The target is a CSD domain-containing protein.

Target sequence: MEEINALIGPSLGKSPTKQPKAKRKPGVVISFDANKGYGFIKGHGRSIFFHINECDEMDTVNIPVGERVSYEVGKDSSGKRCAVNVKSEAKR

Starting minibinder: SNLAERIQRLVNDLIRMIDNAIRAEAAKQGGTLSPVDEDRVIDANIGRAQDALDEFDEAAARES

Computed backbone of the complex, before any changes:
């Protein structure tokens, strides 16, 4: 039952190696499709896709265009860039 | 601000492209797509959309 498929991640059953310094980047939501659950963030010099499953501490039912967010650059299982750990930075 | 409007227009066009791809695939299958198939079509087109955005941003930075 337990296959080697779980070895895709570099988690060798060890522990704290997963915790390099997270590079958080600021961005602004430029599009969000609530029905399909994805959107795009305009970051510094680059725009990046995000899925609502990667949103944390924010209301994914109503993400307005122009929402200030922070995120980290990650990759999905197919190696495409995506935003992860997306959080609202709606401060003034 | 003119740049922000151009990026927004590009993103809207890319989203429309993805929606059209979903509708075309659904039509080929004679109906609507399952959520898994819809996600697959989105994922297949998001990479191209990402590339277009990257090229736009790179060109804009270069022109400034």
């Amino acid at each position: 039952m337990e296959e080697i498929n779980a070895l895709i991640g570099p988690s060798l059953g060890k522990s704290p190696t997963k915790q390099p310094k997270a590079k958080r980047k600021p961005g602004v939501v430029i599009s969000f499709d609530a029905n399909k659950g994805y959107g795009f963030i305009k970051g510094h010099g680059r725009s990046i896709f995000f899925h609502i499953n990667e949103c944390d501490e924010m209301d994914t039912v109503n993400i307005p265009v122009g929402e200030r967010v922070s995120y980290e650059v990650g990759k999905d299982s197919s190696g495409k860039r995506c935003a992860v750990n997306v959080k609202s930075e709606a401060k003034r | 601000s003119n740049l922000a409007e151009r990026i927004q227009r590009l993103v809207n066009d890319l989203i429309r492209m993805i929606d059209n791809a979903i509708r075309a695939e659904a039509a080929k299958q004679g109906g609507t797509l399952s959520p898994v198939d819809e996600d697959r079509v989105i994922d297949a087109n998001i990479g191209r959309a990402q590339d277009a955005l990257d090229e736009f941003d790179e060109a804009a930075a270069r022109e400034s």

Every structure here, and every gain, loss or tie in binding, is computed rather than measured.

In the presence of Q50D, predicted binding to the target appears greatly diminished. In the starting design, Gln50 on the binder's second helix hydrogen-bonds to the backbone of the target's Ser47 and Phe49. Aspartate is shorter and has no amide to donate a hydrogen bond, so it probably cannot keep those links. The mutant has no reliable bound arrangement, and the starting design remains the incumbent, the best so far.

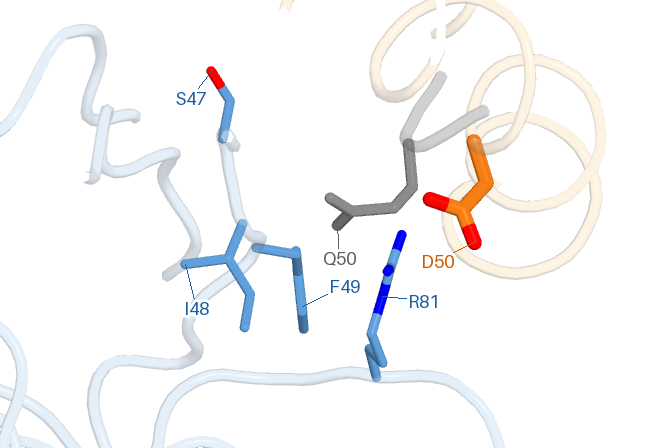
Q50D laid onto the earlier design's pose, with the old side chain in gray, the new one in orange, and target residues Ser47, Ile48, Phe49 and Arg81 in blue. Each close-up shows one of several predicted models, with close polar atoms joined by dashes; the discussion ignores those that don't recur across predictions.

Compared with the incumbent, I18M in the binder's first helix produces about equivalent predicted binding. Ile18 rests against the target's Tyr38, and methionine, also hydrophobic, does the same. Contacts appear elsewhere, including a salt bridge from the binder's Asp57 to the target's Lys42, but bring no clear advantage, so Ile18 stays.

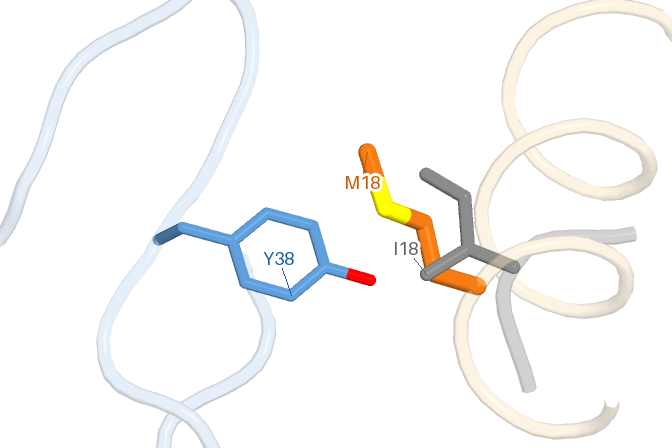
I18M beside the target's Tyr38.

With Q50V, predicted binding goes down. Valine's small hydrocarbon side chain cannot make the hydrogen bonds that Gln50 offers the target's backbone, and the mutant cannot be placed on the target with confidence. Taken with the aspartate result, this suggests that the position needs glutamine's reach and its amide.

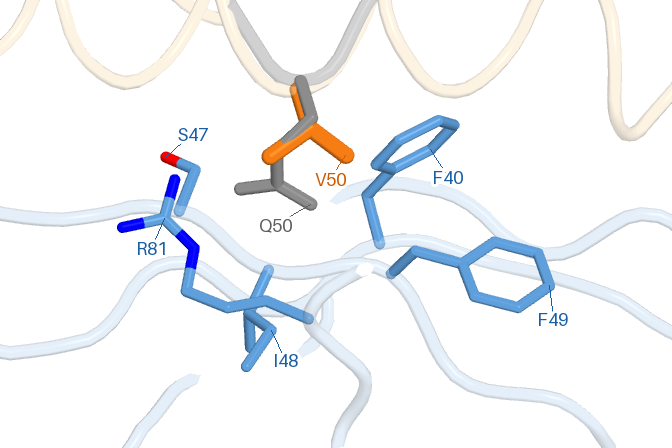
Q50V overlaid on the earlier pose, near target residues Phe40, Ser47, Ile48, Phe49 and Arg81.

With D57P present, modelled binding appears diminished. Asp57, in the binder's second helix, hydrogen-bonds to the backbone of the target's Ser47. Proline gives up that polar side chain and also tends to disrupt helices. Either could matter, though there is no trustworthy model of the mutant complex to check.

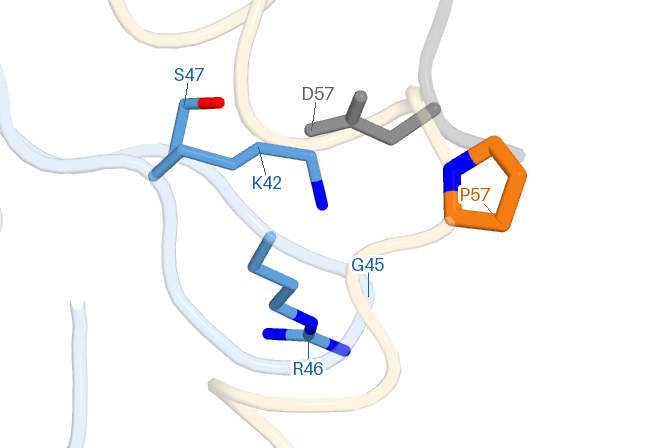
D57P overlaid on the earlier pose, near target residues Lys42, Gly45, Arg46 and Ser47.

D57L, set against the incumbent, produces looser predicted binding, and its placement on the target is uncertain too. Leucine is comfortable in a helix, so helix disruption alone is unlikely to explain both results. What the two mutations share is the loss of a negative charge and of the group that bonds to the target's Ser47. The binder keeps Asp57.

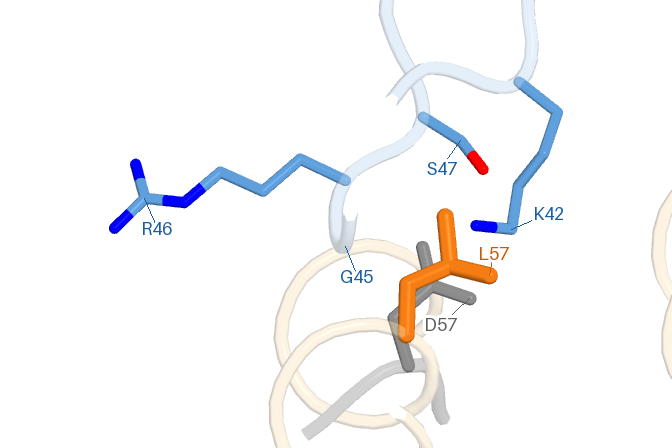
D57L on the earlier pose, with the target's Lys42, Gly45, Arg46 and Ser47.

What happens with I15M is that predicted binding goes up. Ile15, on the binder's first helix, only grazes the target's Ser31, Tyr38 and Phe40. Methionine settles against those residues and reaches Phe32 and Asp33 as well. Its longer, unbranched chain seems to follow this partly aromatic surface in a way that isoleucine cannot. This mutant becomes the incumbent.

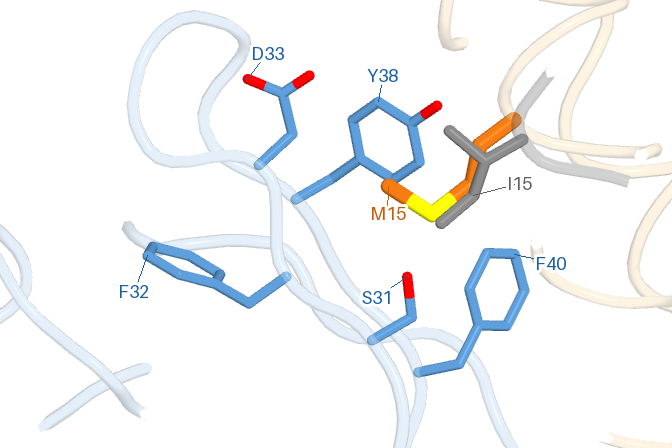
I15M among target residues Ser31, Phe32, Asp33, Tyr38 and Phe40.

In the presence of V11W, computed binding appears sharply diminished. The binder's Val11, one helical turn from Met15, nestles against the target's Ile30 and Phe40. Tryptophan is hydrophobic too, but its double ring probably overfills a space that suits valine. No convincing complex emerges, and the mutation is dropped.

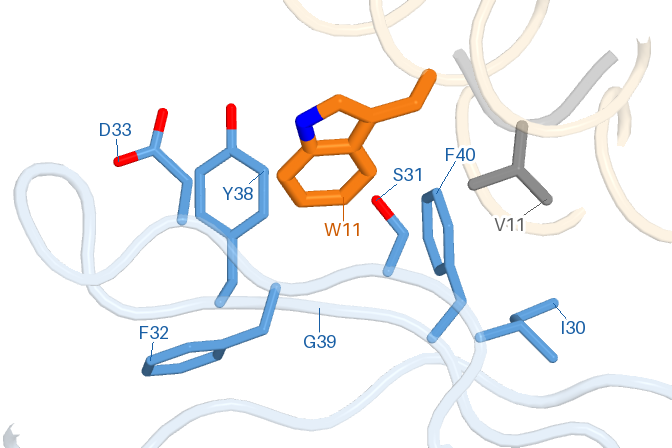
V11W with nearby target residues, including Ile30, Ser31, Tyr38 and Phe40.

E38M and D43Y together produce tighter predicted binding than the incumbent. Both sit on the binder's second helix. Glu38 hardly reaches the target's Asn35 and Lys36, whereas Met38 lies against Lys36, whose long side chain offers hydrocarbon surface as well as charge. Asp43 has no consistent partner in the incumbent, while Tyr43 meets the target's Phe49 and His51, natural neighbors for an aromatic ring.

Elsewhere, the binder's Asp39 gains a hydrogen bond to target His51, its Ile42 meets target Phe49, and its Asp54 forms a salt bridge with target Arg46. Both mutations are carried forward, though this comparison cannot divide the credit between them.

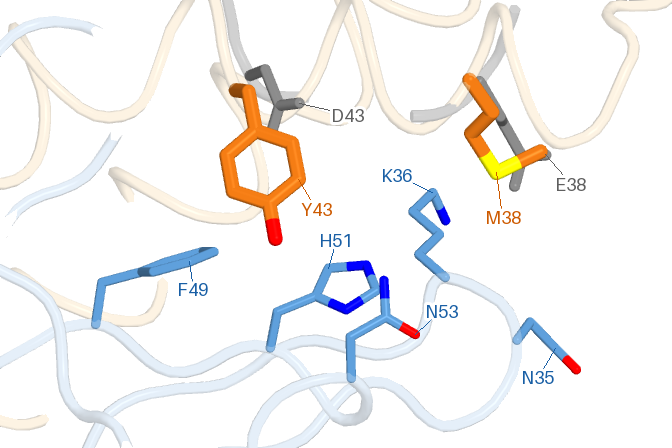
E38M and D43Y with the target's Asn35, Lys36, Phe49, His51 and Asn53.

With M15R, predicted binding drops steeply. The incumbent's Met15 fits against the target's Ser31, Asp33, Tyr38 and Phe40, while the arginine mutant finds no dependable way to sit on the target. Arginine has plenty of reach, but burying its bulky, charged tip is probably costly, even with the target's Asp33 nearby. Met15 stays.

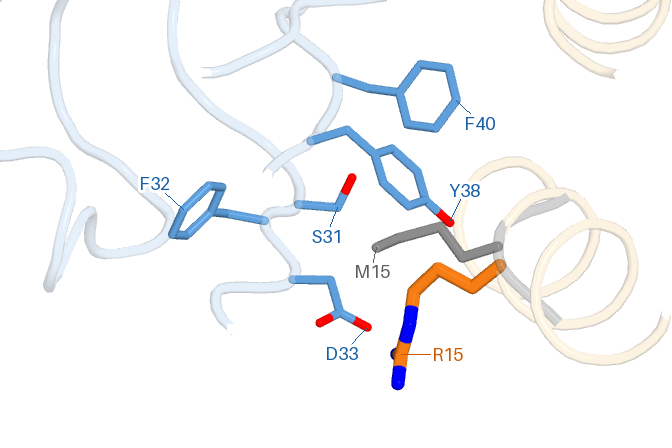
M15R overlaid on the earlier pose, among target residues Ser31, Phe32, Asp33, Tyr38 and Phe40.

In the presence of M38L, modelled binding appears essentially unaffected. Leucine only brushes the target's Asn35 and Lys36, giving up methionine's closer contact with the lysine at little cost. That hints that Tyr43 matters more in the earlier pair, although D43Y is never tested alone. The incumbent keeps Met38.

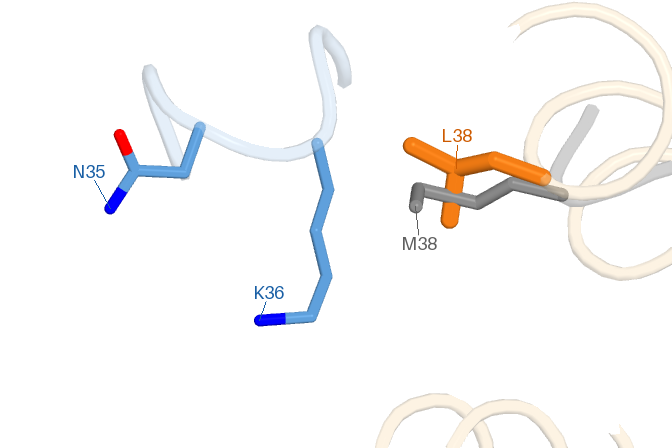
M38L beside the target's Asn35 and Lys36.

D39S and D54N, both on the binder's second helix, produce looser predicted binding than the incumbent. Ser39 preserves the hydrogen bond to the target's His51. Neutral Asn54, however, loses aspartate's salt bridges to the target's Arg46 and Arg81 and only skims Arg46 and Ser47. The binder's Gln50 also loses contact with Arg81, while its Asp57 gains contacts with the target's Gly45 and Ser47. The missing salt bridges are the likeliest cause, but neither mutation is tested separately, and neither is kept.

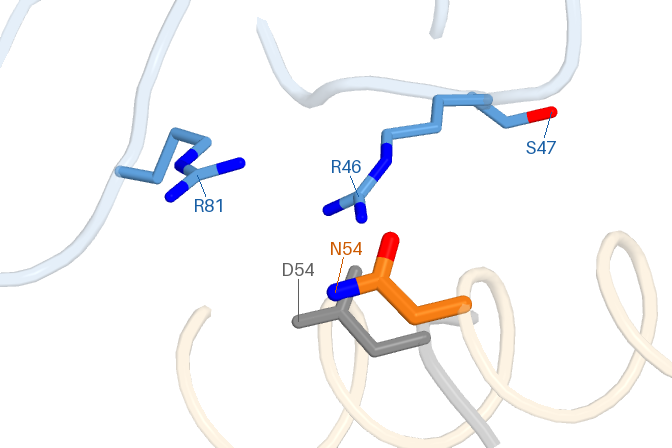
D54N with target residues Arg46, Ser47 and Arg81.

What happens with I18N is that computed binding falls a long way. The binder's Ile18 presents a hydrophobic surface to the target's Tyr38, as methionine also can. Small, polar asparagine is presumably a poor partner for that ring, and it is less favorable in a helix. No bound arrangement is predicted with confidence, so the incumbent stands.

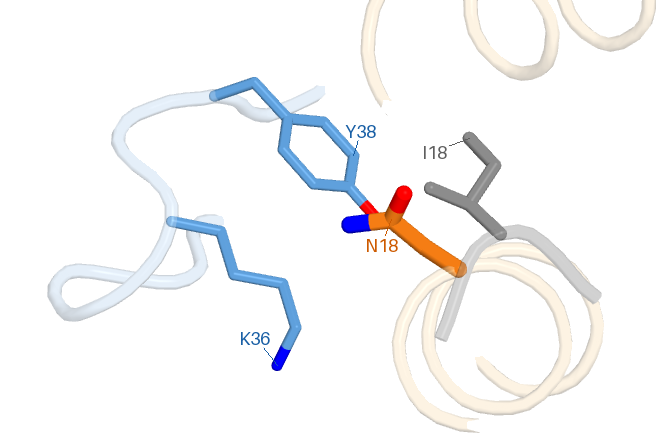
I18N on the earlier pose, near the target's Lys36 and Tyr38.

With I7L present, predicted binding appears enhanced. In the incumbent, Ile7 on the first helix makes only glancing contact with the target's Ile30 and Ser47. Leucine packs against the target's Ile30 and Lys42, and the binder's Asp51 picks up a contact with target Lys80. The two side chains are the same size, so the benefit probably comes from leucine branching farther from the backbone. This mutant takes over as the incumbent.

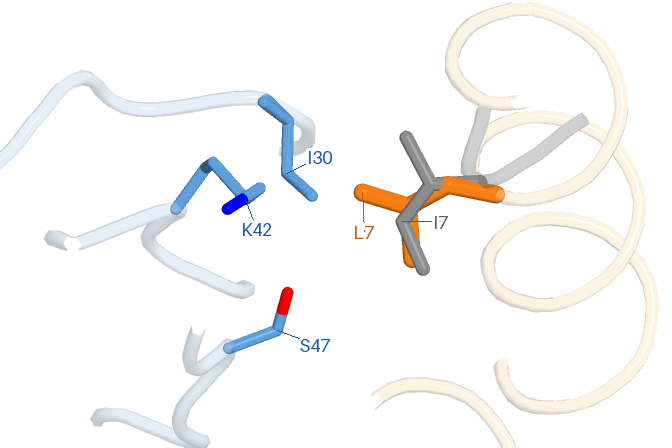
I7L with the target's Ile30, Lys42 and Ser47.

P35K, compared with the incumbent, produces much the same predicted binding. Neither proline nor lysine makes lasting contact with the target from this spot early in the binder's second helix, which may be why such a big chemical change matters so little. Pro35 is retained.

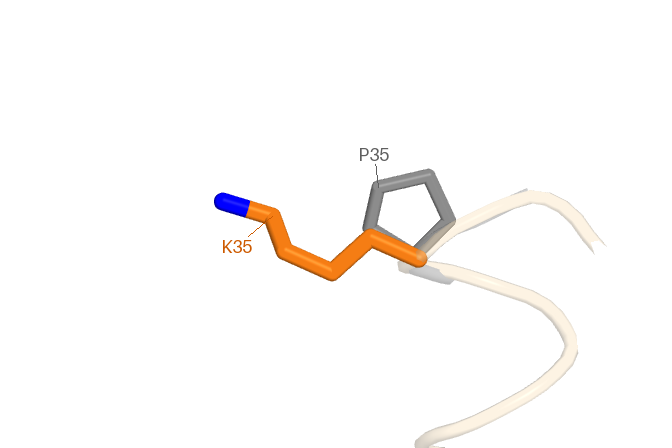
P35K, with no target residue close enough to be drawn.

With I46S, predicted binding goes up. Ile46, in the middle of the binder's second helix, touches the target's Phe49 and Asp76, and serine keeps only the Phe49 contact. The contacts alone do not explain the gain. Perhaps a small polar residue relieves crowding, or leaves the target's charged Asp76 better exposed to water. The mutant is the new incumbent.

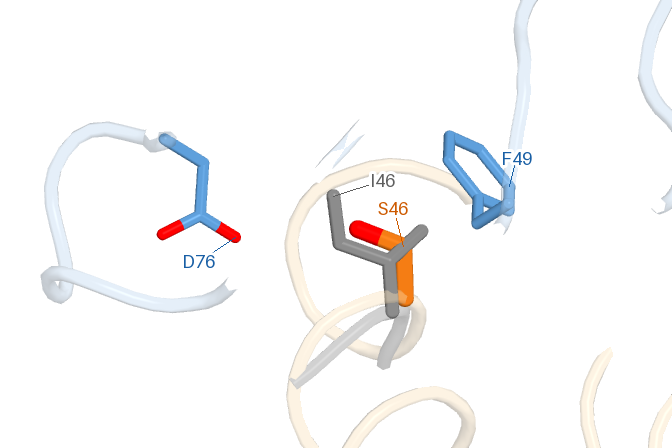
I46S near the target's Phe49 and Asp76.

In the presence of I18H, modelled binding appears diminished. Histidine still lies against the target's Tyr38, but other contacts shift. The binder's Asp19 stops packing against target Lys36, and its Tyr43 loses a hydrogen bond to target Asn53. New contacts from the binder's Leu14 to target Phe40 and its Asp39 to target Asn53 apparently do not compensate. Ile18 stays, and all the substitutions here fit a preference for a nonpolar side chain.

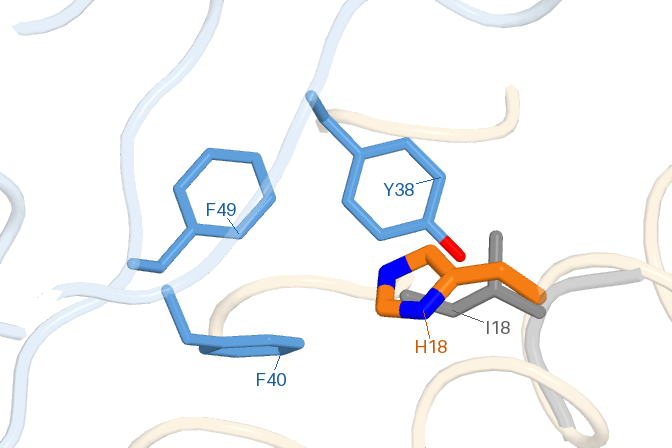
I18H with target residues Tyr38, Phe40 and Phe49.

I22L in the binder's first helix produces predicted binding on a par with the incumbent's. Either side chain leans on the target's Lys36, so the exact branching seems unimportant here. The binder's Met15 loses its contact with target Phe32 and a backbone hydrogen bond to target Tyr38, without an evident penalty. The mutation is not carried forward.

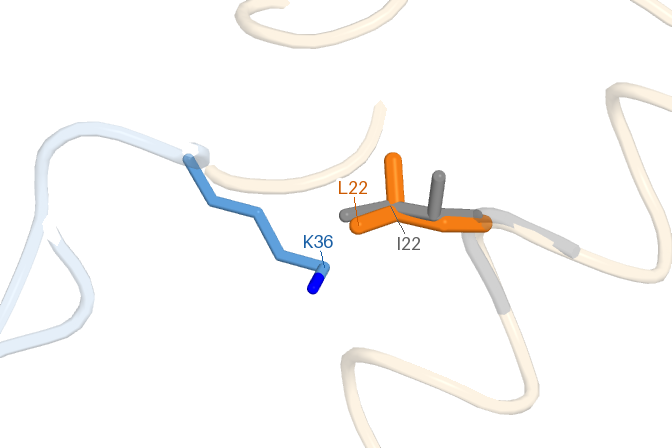
I22L beside the target's Lys36.

With Q8R, predicted binding goes down sharply. Gln8, on the binder's first helix, hydrogen-bonds to the backbone of the target's Ile30. Arginine can donate hydrogen bonds too, but it is longer and charged, and probably cannot reproduce that geometry. The mutant's position on the target is unresolved, and Gln8 stays.

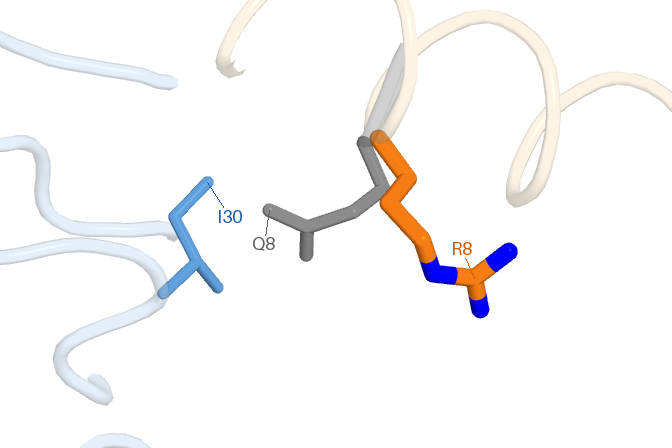
Q8R overlaid on the earlier pose, beside the target's Ile30.

The best design in the series carries I7L, I15M, E38M, D43Y and I46S. It ranks far above the start in predicted binding, and its interface is modelled with confidence.

Final sequence: SNLAERLQRLVNDLMRMIDNAIRAEAAKQGGTLSPVDMDRVIYANSGRAQDALDEFDEAAARES

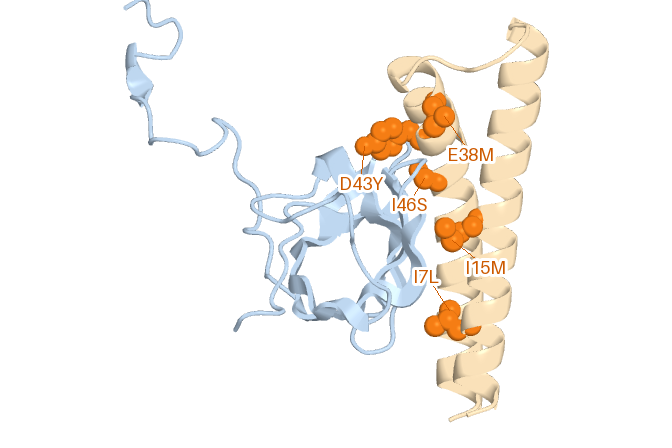
The whole final complex, with the target in pale blue, the binder in pale orange, and side chains that differ from the start as orange spheres.

Against this target, the predictions favor a binder that covers the target's Ile30, Tyr38, Phe40 and Phe49 with well-fitted, mostly nonpolar side chains. On the binder's first helix, that means leucine at 7, compact valine at 11, flexible methionine at 15, and isoleucine or methionine at 18. On the second, Ile42 and Leu53 continue the packing, a small serine is preferred to isoleucine at 46, and tyrosine at 43 probably helps by reaching the target's His51 and Asn53. Binder positions 22, 35 and 38 tolerate the alternatives tried.

Around that core, the predictions favor keeping the binder's polar anchors: Gln8, Gln50 and Asp57 for hydrogen bonds to the target's backbone, and probably an acidic residue at 54 to pair with the target's Arg81. The changes to avoid are those that give up these anchors, add a bulky ring at 11, put a positive charge at 15, or make position 18 polar.